# Designing a minibinder against ribosome hibernation promoting factor

The target is bacterial ribosome hibernation promoting factor: MQIEVSFKRMEQSDALRSYVDEKLSKVLRPLMDPVSAQVVLHVEKYRHIAKVTVAANGIIIKGKEETNDMYSSIDLVLDKLDRQVKKYREKIQSRGDRDAVRVFKASHKIIHDAAEPEKAHEIIQQKEIILKPITVDEAVMQMELMNKSFLLFNNANSSELNVIYVRDDGHYGLIEPRMQD

The starting minibinder has this sequence: GKKLLEELTLEIFNENGKEVARQTARLYREDGKITGSMEGEAKDPKYKKYFELLSEVAKLFLKEKKKEYQ

A model of the two together, with the target as the first chain:
């Protein structure tokens, strides 16, 4: 977890930095690593502005509040973020019911010439895998990095298993599951 | 006859460890030709969408392998 606090048009404050670090860490604790946050504390006349941007697990959560007191502005923006984090966690938990797809297993066998029946065959077995949600852009990047022509993944936007693949024309195709009529 | 070259078995499980869908793709050589077959099922009609997804993966696998063996 990485939290960066910046001060604009105001003196730096170890007290404010410590307050933000302590409170925001608690708000962000339910999120799975990697988690990063950027906090900007800004004073303009009597306006005390607290702006927070959190990046975690392919999502971005933002908040901005202002009052006439910086501690109050921080409290308000953190309450807002706490509700957004809680909402995100509830969405994940609702998809984790007992009928939800959690594990993908693959077994790949390559069979050599029968003339050598006792020779060891290459067997590639992927054990139980929990599919973390990723975006289509991330799936494309992973597929290219692994030099694969297709990839099964959990689509972060739809919360469904999808397949991305390379078409014969060089463009990418996306297969999404649906119920047949 | 028919000589098995490669086999890919794909399985999806729920949180209780029960199989919900399965698809197997097999690649054969017969009389110099490369052919493929698929056999699979959804364990319940509500999982048919996952079986269909595995079937698409199996088709992509067979397409790629046919190119490799030609």

All structures and binding outcomes here are computed predictions, with no experimental measurements behind them.

Step 1. Predicted binding after Glu15 to His is essentially unchanged, so the starting design stays. Glu15 sits in a binder loop, where it rests against the target's Arg102 and forms a salt bridge with it. The histidine makes no lasting contact with the target. Since losing the charge pair costs so little, it probably contributes little, as is common for salt bridges exposed to water.

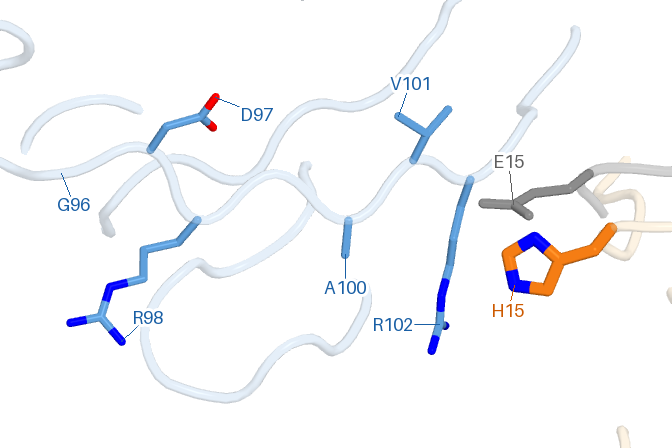
Glu15 to His near the target's Arg98, Ala100 and Arg102, with the old side chain in gray, the new one in orange and target residues in blue. Only one of the repeated predictions is pictured each time, with dashes for its possible hydrogen bonds; only those that persist from model to model count as bonds in the text.

Step 2. With Asn16 to His, modelled binding holds, and the mutation is not carried forward. Asn16, the next residue in the loop, only grazes the target's Arg98, and the histidine finds no stable partner. There is little to lose at this spot, and the ring appears to add nothing.

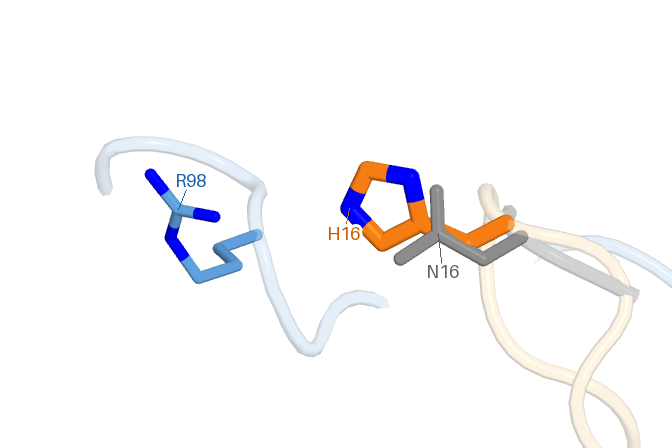
Asn16 to His beside the target's Arg98.

Step 3. As a variant of the starting design, Leu8 to Ile is predicted to be an equally effective binder. Position 8 lies in the binder's first strand, and both side chains lean on the target's His108. That contact seems to accept either shape of aliphatic side chain. Leu8 stays.

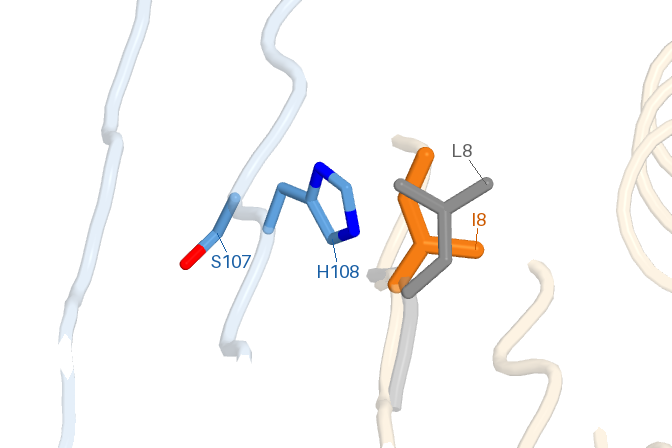
Leu8 to Ile next to the target's Ser107 and His108.

Step 4. Next comes the binder carrying Ile12 to Leu, which far outperforms the starting design in predicted binding. Ile12, further along the first strand, touches only the target's Val101. Leucine keeps that contact and also reaches Phe104 and Leu161. The two side chains have the same atoms, but leucine branches one carbon further from the backbone, which likely carries its methyl groups deeper into this hydrophobic patch. Elsewhere, the binder's Glu15 gains a backbone hydrogen bond with the target's Ala100, while the binder's Lys49 loses touch with Met179. This becomes the best design so far.

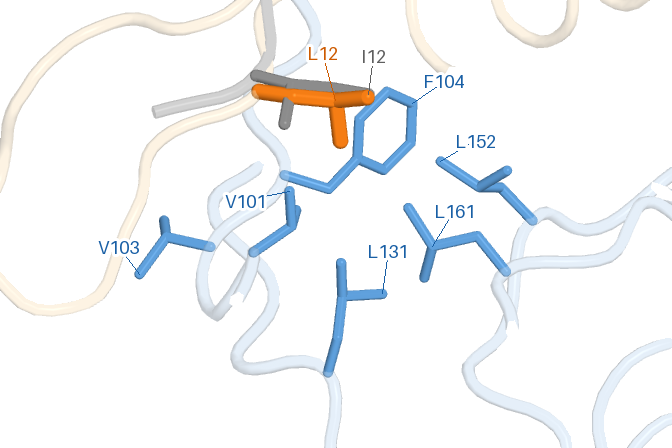
Ile12 to Leu among the target's Val101, Phe104 and Leu161.

Step 5. A variant with Phe13 to Tyr and Leu53 to Asp is built from the best design so far. It is predicted to be much the weaker binder, and is dropped. Phe13, in the first strand, makes backbone hydrogen bonds with the target's Arg102 and Val103 and lies against Val103 and Lys105. Leu53, in the binder's helix, touches the target's Leu161 and Pro177. Neither new residue can be placed reliably against the target. A charge in the nonpolar surroundings of position 53 is the more plausible cause, but the two mutations are not tested separately.

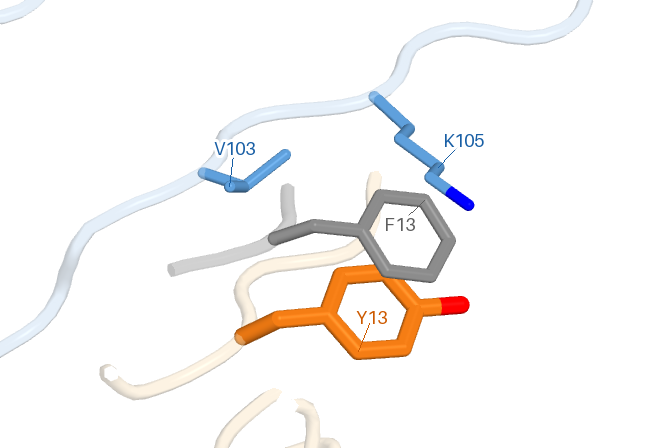
Phe13 to Tyr by the target's Val103 and Lys105.

Step 6. In the prediction, the Glu56 to Tyr variant looks like a worse binder than the best design so far. Glu56, on the helix, rests on the target's Ile175. Tyrosine keeps that contact and adds one with Tyr165. An extra aromatic contact would normally seem helpful, so the contacts do not explain the loss. The variant is set aside.

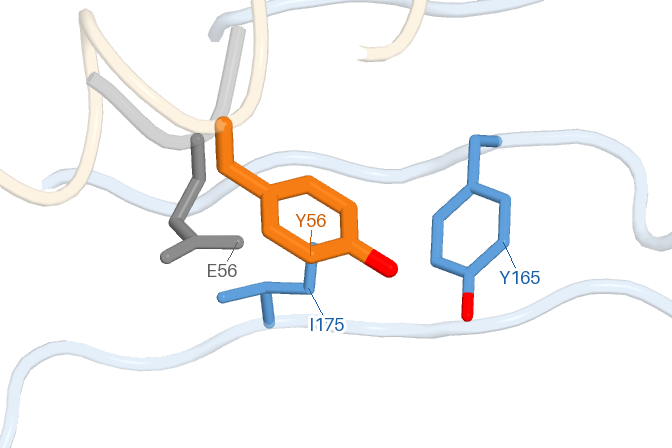
Glu56 to Tyr against the target's Tyr165 and Ile175.

Step 7. Predicted binding after Glu56 to Tyr together with Val57 to Met is improved. Tyr56 again meets the target's Tyr165 and Ile175. Its helix neighbor Val57 touches the target's Phe150 and Val163, and the longer, flexible methionine extends this to Phe104 and Leu152. Because Tyr56 alone did worse, the gain can be traced to adding Met57, which probably fills hydrophobic space that valine is too short to reach. Whether methionine would do as well without the tyrosine is untested. Both mutations are carried forward.

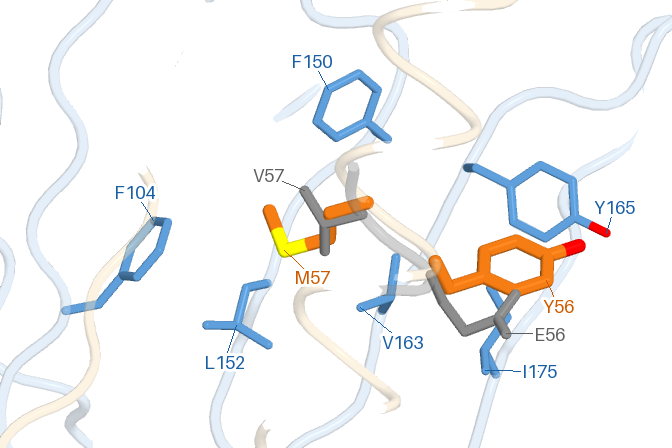
Val57 to Met and Glu56 to Tyr, with the target's Phe104, Phe150, Leu152, Val163, Tyr165 and Ile175.

Step 8. With Tyr50 to Leu, computed binding worsens sharply. Tyr50, on the helix, spans the target's Val101 and Leu161, both of which also touch the binder's Leu12. Leucine at position 50 reaches only Leu161, and the binder's Tyr56 also loses its contact with Tyr165. The long aromatic side chain seems to be needed to cover this patch, and hydrophobic character alone is not enough. Tyr50 stays.

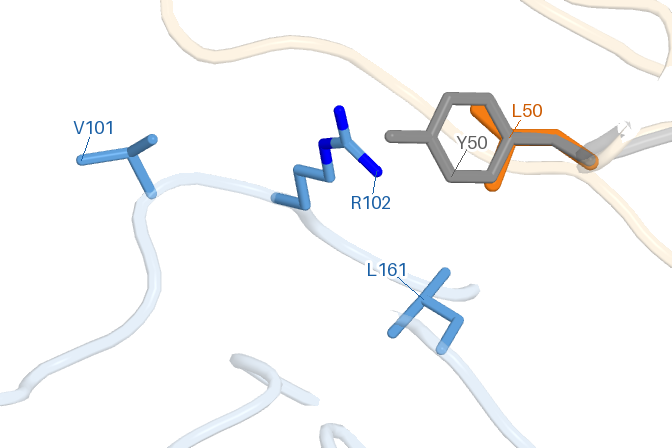
Tyr50 to Leu near the target's Val101, Arg102 and Leu161.

Step 9. As a variant of the best design so far, Leu53 to Tyr with Lys63 to Tyr is predicted to be a far weaker binder. Leu53 nestles against the target's Leu161, Val163 and Pro177, while Lys63, further down the helix, forms a salt bridge with Asp168. The model gives no dependable placement for either tyrosine. A bulky ring may not fit where Leu53 sits, although this pair alone cannot assign the blame. Neither mutation is kept.

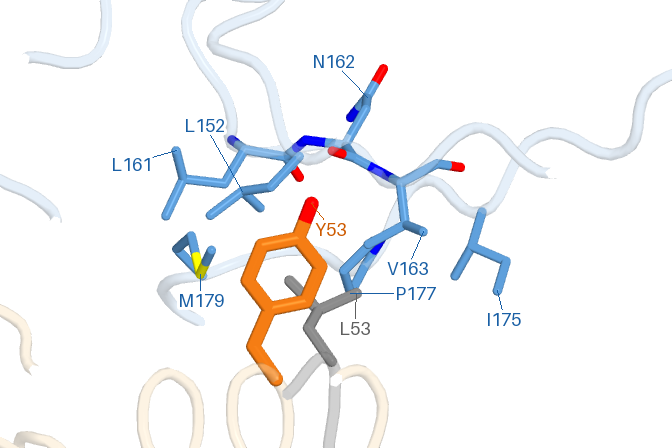
Leu53 to Tyr among the target's Leu161, Val163 and Pro177.

Step 10. Here the binder carries Leu12 to Phe, and it underperforms the best design so far in predicted binding. The ring keeps leucine's contacts with the target's Val101, Phe104 and Leu161 and adds Leu152. Around it, the binder's Glu15 picks up the target's Arg98 and Lys46 comes to rest on Asp99. The binder's Tyr47 moves its hydrogen bond to the backbone of Asp99, and Lys49 loses Pro177. These shifts suggest that the ring is a little too large and unsettles its neighbors. Leucine remains, the best of the three residues tried here.

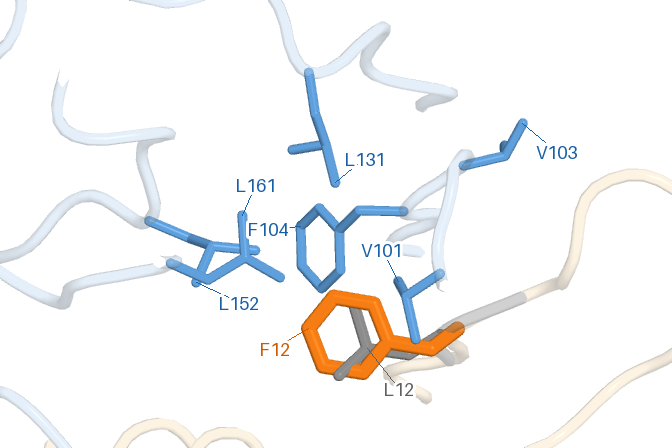
Leu12 to Phe among the target's Val101, Phe104, Leu152 and Leu161.

Step 11. A variant with Tyr56 to Phe and Lys63 to Tyr is built from the best design so far. In the model it binds neither more strongly nor more weakly, and it is not adopted. Phe56 keeps the contacts with the target's Tyr165 and Ile175 and adds Val163. Tyr63 replaces the salt bridge to Asp168 with a hydrogen bond and packing against the same residue. Unless the two effects cancel, neither the hydroxyl at 56 nor the charge at 63 is essential. Seeing Tyr63 tolerated also points to Tyr53 as the likely problem in step 9.

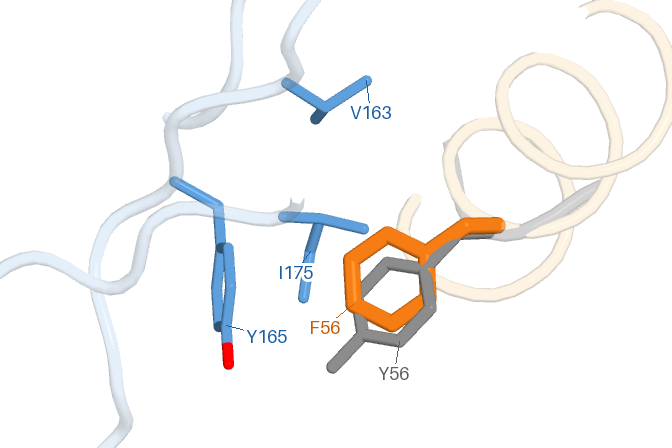
Tyr56 to Phe beside the target's Val163, Tyr165 and Ile175.

Step 12. The Phe13 to Val variant looks like neither a better nor a worse binder in the prediction, so Phe13 stays. Valine preserves the backbone hydrogen bonds with the target's Arg102 and Val103 and still touches Lys105. It gives up side-chain packing on Val103, and the binder's Glu15 loses its salt bridge with Arg102. Position 13 appears to work mainly through its backbone, and valine is well suited to a strand.

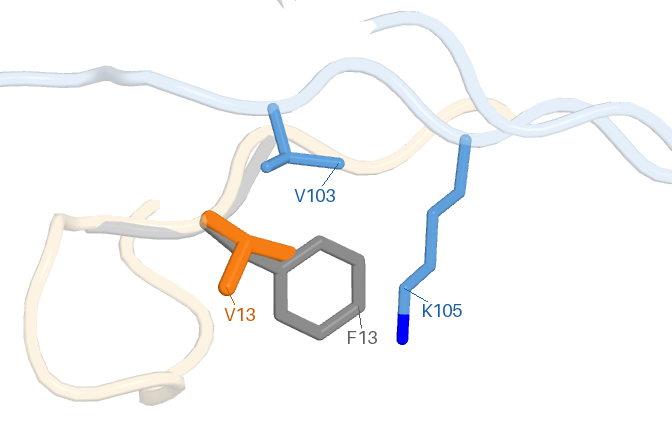
Phe13 to Val by the target's Val103 and Lys105.

Step 13. Predicted binding after Phe13 to Leu is about the same, and the design is left as it is. Leucine reproduces both the backbone hydrogen bonds and the packing on the target's Val103 and Lys105. This tolerance adds to the suspicion that Asp53 caused the loss in step 5, though tyrosine at 13 is never tried alone.

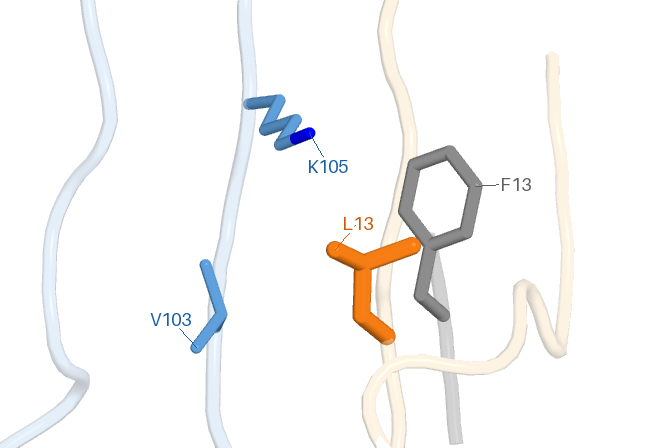
Leu in place of Phe13, alongside the target's Val103 and Lys105.

Step 14. With Met57 to Glu, modelled binding worsens. Methionine touches the target's Phe104, Phe150, Leu152 and Val163, whereas glutamate keeps only Phe150. The two are similar in length, so the loss likely reflects chemistry: a carboxylate is costly to strip of water, and these nonpolar residues offer it no partner. Met57 is retained.

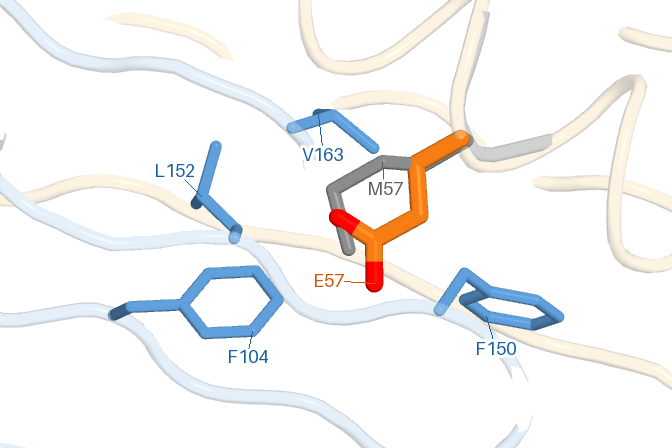
Met57 to Glu facing the target's Phe104, Phe150, Leu152 and Val163.

Step 15. As a variant of the best design so far, Glu15 to Leu is predicted to be a stronger binder. By now Glu15 forms salt bridges with the target's Arg95 and Arg102, packs against Ala100 and Arg102, and makes a backbone hydrogen bond with Ala100. Leucine gives up the salt bridges, keeps that backbone bond and adds another with Arg98, and lies against Arg98 and Arg102. The binder's Asn16 also gains a backbone bond with Arg98, and its Val20, in the second strand, meets Val101. The binder's Lys46 and Tyr47 lose their polar links to Asp99.

The nonpolar stems of arginines can make good partners for leucine, and closer backbone pairing seems to outweigh the lost charge pairs. Removing the charge is probably not enough in itself, since histidine brought no gain in step 1. Leu15 is carried forward.

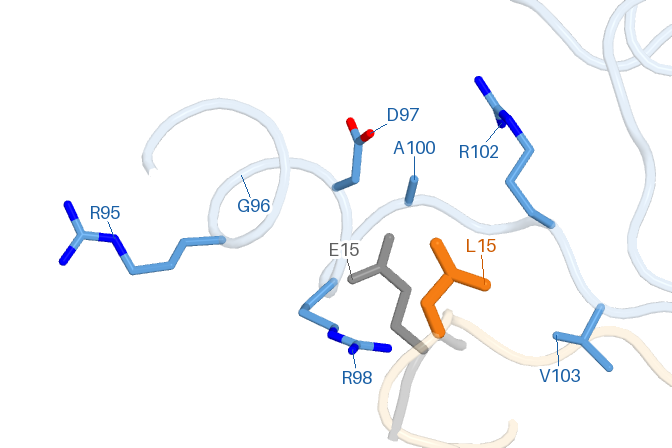
Glu15 to Leu near the target's Arg95, Arg98, Ala100 and Arg102.

Step 16. Next is the binder carrying Phe61 to Ile, which falls short of the best design so far in predicted binding. Phe61, on the helix, touches the target's His108 and Phe150, and isoleucine keeps only Phe150. The binder's Lys67 also loses a salt bridge with Asp168. New contacts appear from the binder's Asn14 to Val101, and from its Leu54 and Met57 to Phe104, but they do not make up the difference. The ring is probably needed to bridge the two aromatic target residues, and Phe61 stays.

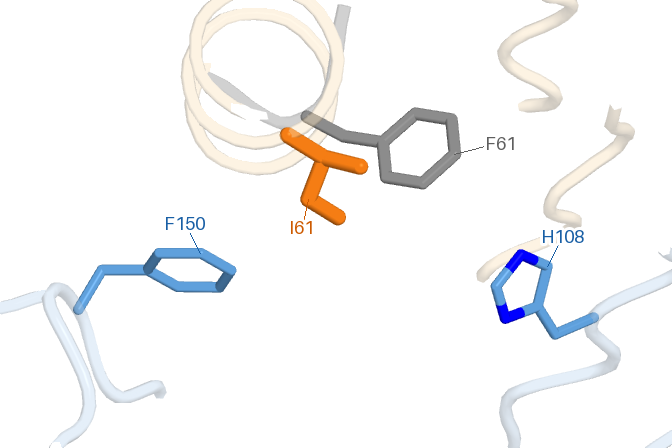
Phe61 to Ile next to the target's His108 and Phe150.

Step 17. The Asn14 to Arg variant is built from the best design so far, and its predicted binding is neither stronger nor weaker. Asn14, at the end of the first strand, rests on the target's Asp99. Arginine keeps that contact and adds a salt bridge, while the binder's Lys3 loses its packing on Asp113. Once again a charge pair near this loop seems to count for little, and the mutation is not kept.

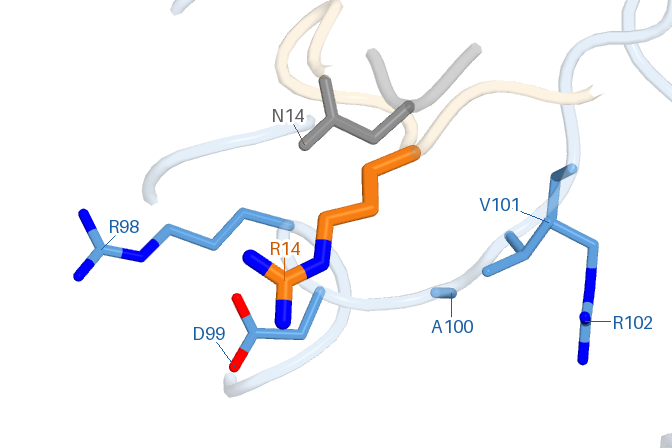
Asn14 to Arg near the target's Arg98, Asp99 and Ala100.

The best design overall is the one from step 15, carrying Ile12 to Leu, Glu15 to Leu, Glu56 to Tyr and Val57 to Met. It is predicted to bind far better than the starting design, and its interface is modelled with confidence. Its sequence is: GKKLLEELTLELFNLNGKEVARQTARLYREDGKITGSMEGEAKDPKYKKYFELLSYMAKLFLKEKKKEYQ

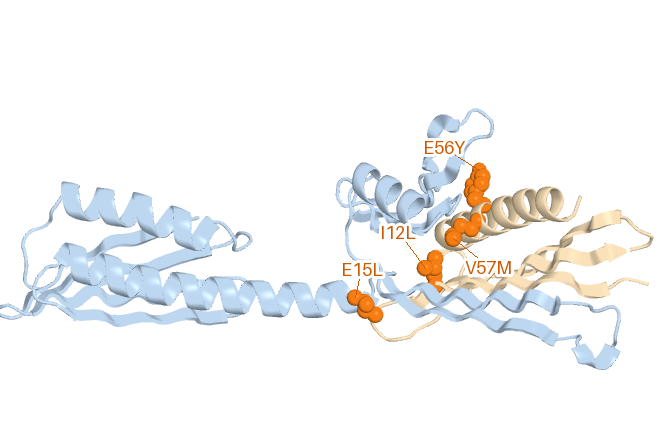
The final complex, with the target in pale blue, the binder in pale orange and the side chains that differ from the start as orange spheres.

What does this target want from a binder? The predictions favor a strand that pairs backbone to backbone with the target from Arg102 to Ile111, with the following loop extending the pairing to Ala100 and Arg98. Leucine is preferred at binder position 15, against the target's arginines. Binder positions 8, 13, 14 and 16 accept the single substitutions tried, without gain.

The predictions also favor well-fitted hydrophobic side chains over the target's Val101, Phe104, Phe150, Leu152, Leu161 and Val163. On the binder, that means leucine at 12, tyrosine at 50, methionine at 57 and phenylalanine at 61. Leu53 is best left alone, though it was only changed alongside other mutations. Tyr56 belongs to the final design but shows no benefit by itself.

The changes to avoid, according to the models, are a negative charge at 57 and probably at 53, a large ring at 12 and probably at 53, and smaller aliphatic replacements for the rings at 50 and 61. Salt bridges around the binder's loop appear to matter less than close packing and backbone pairing.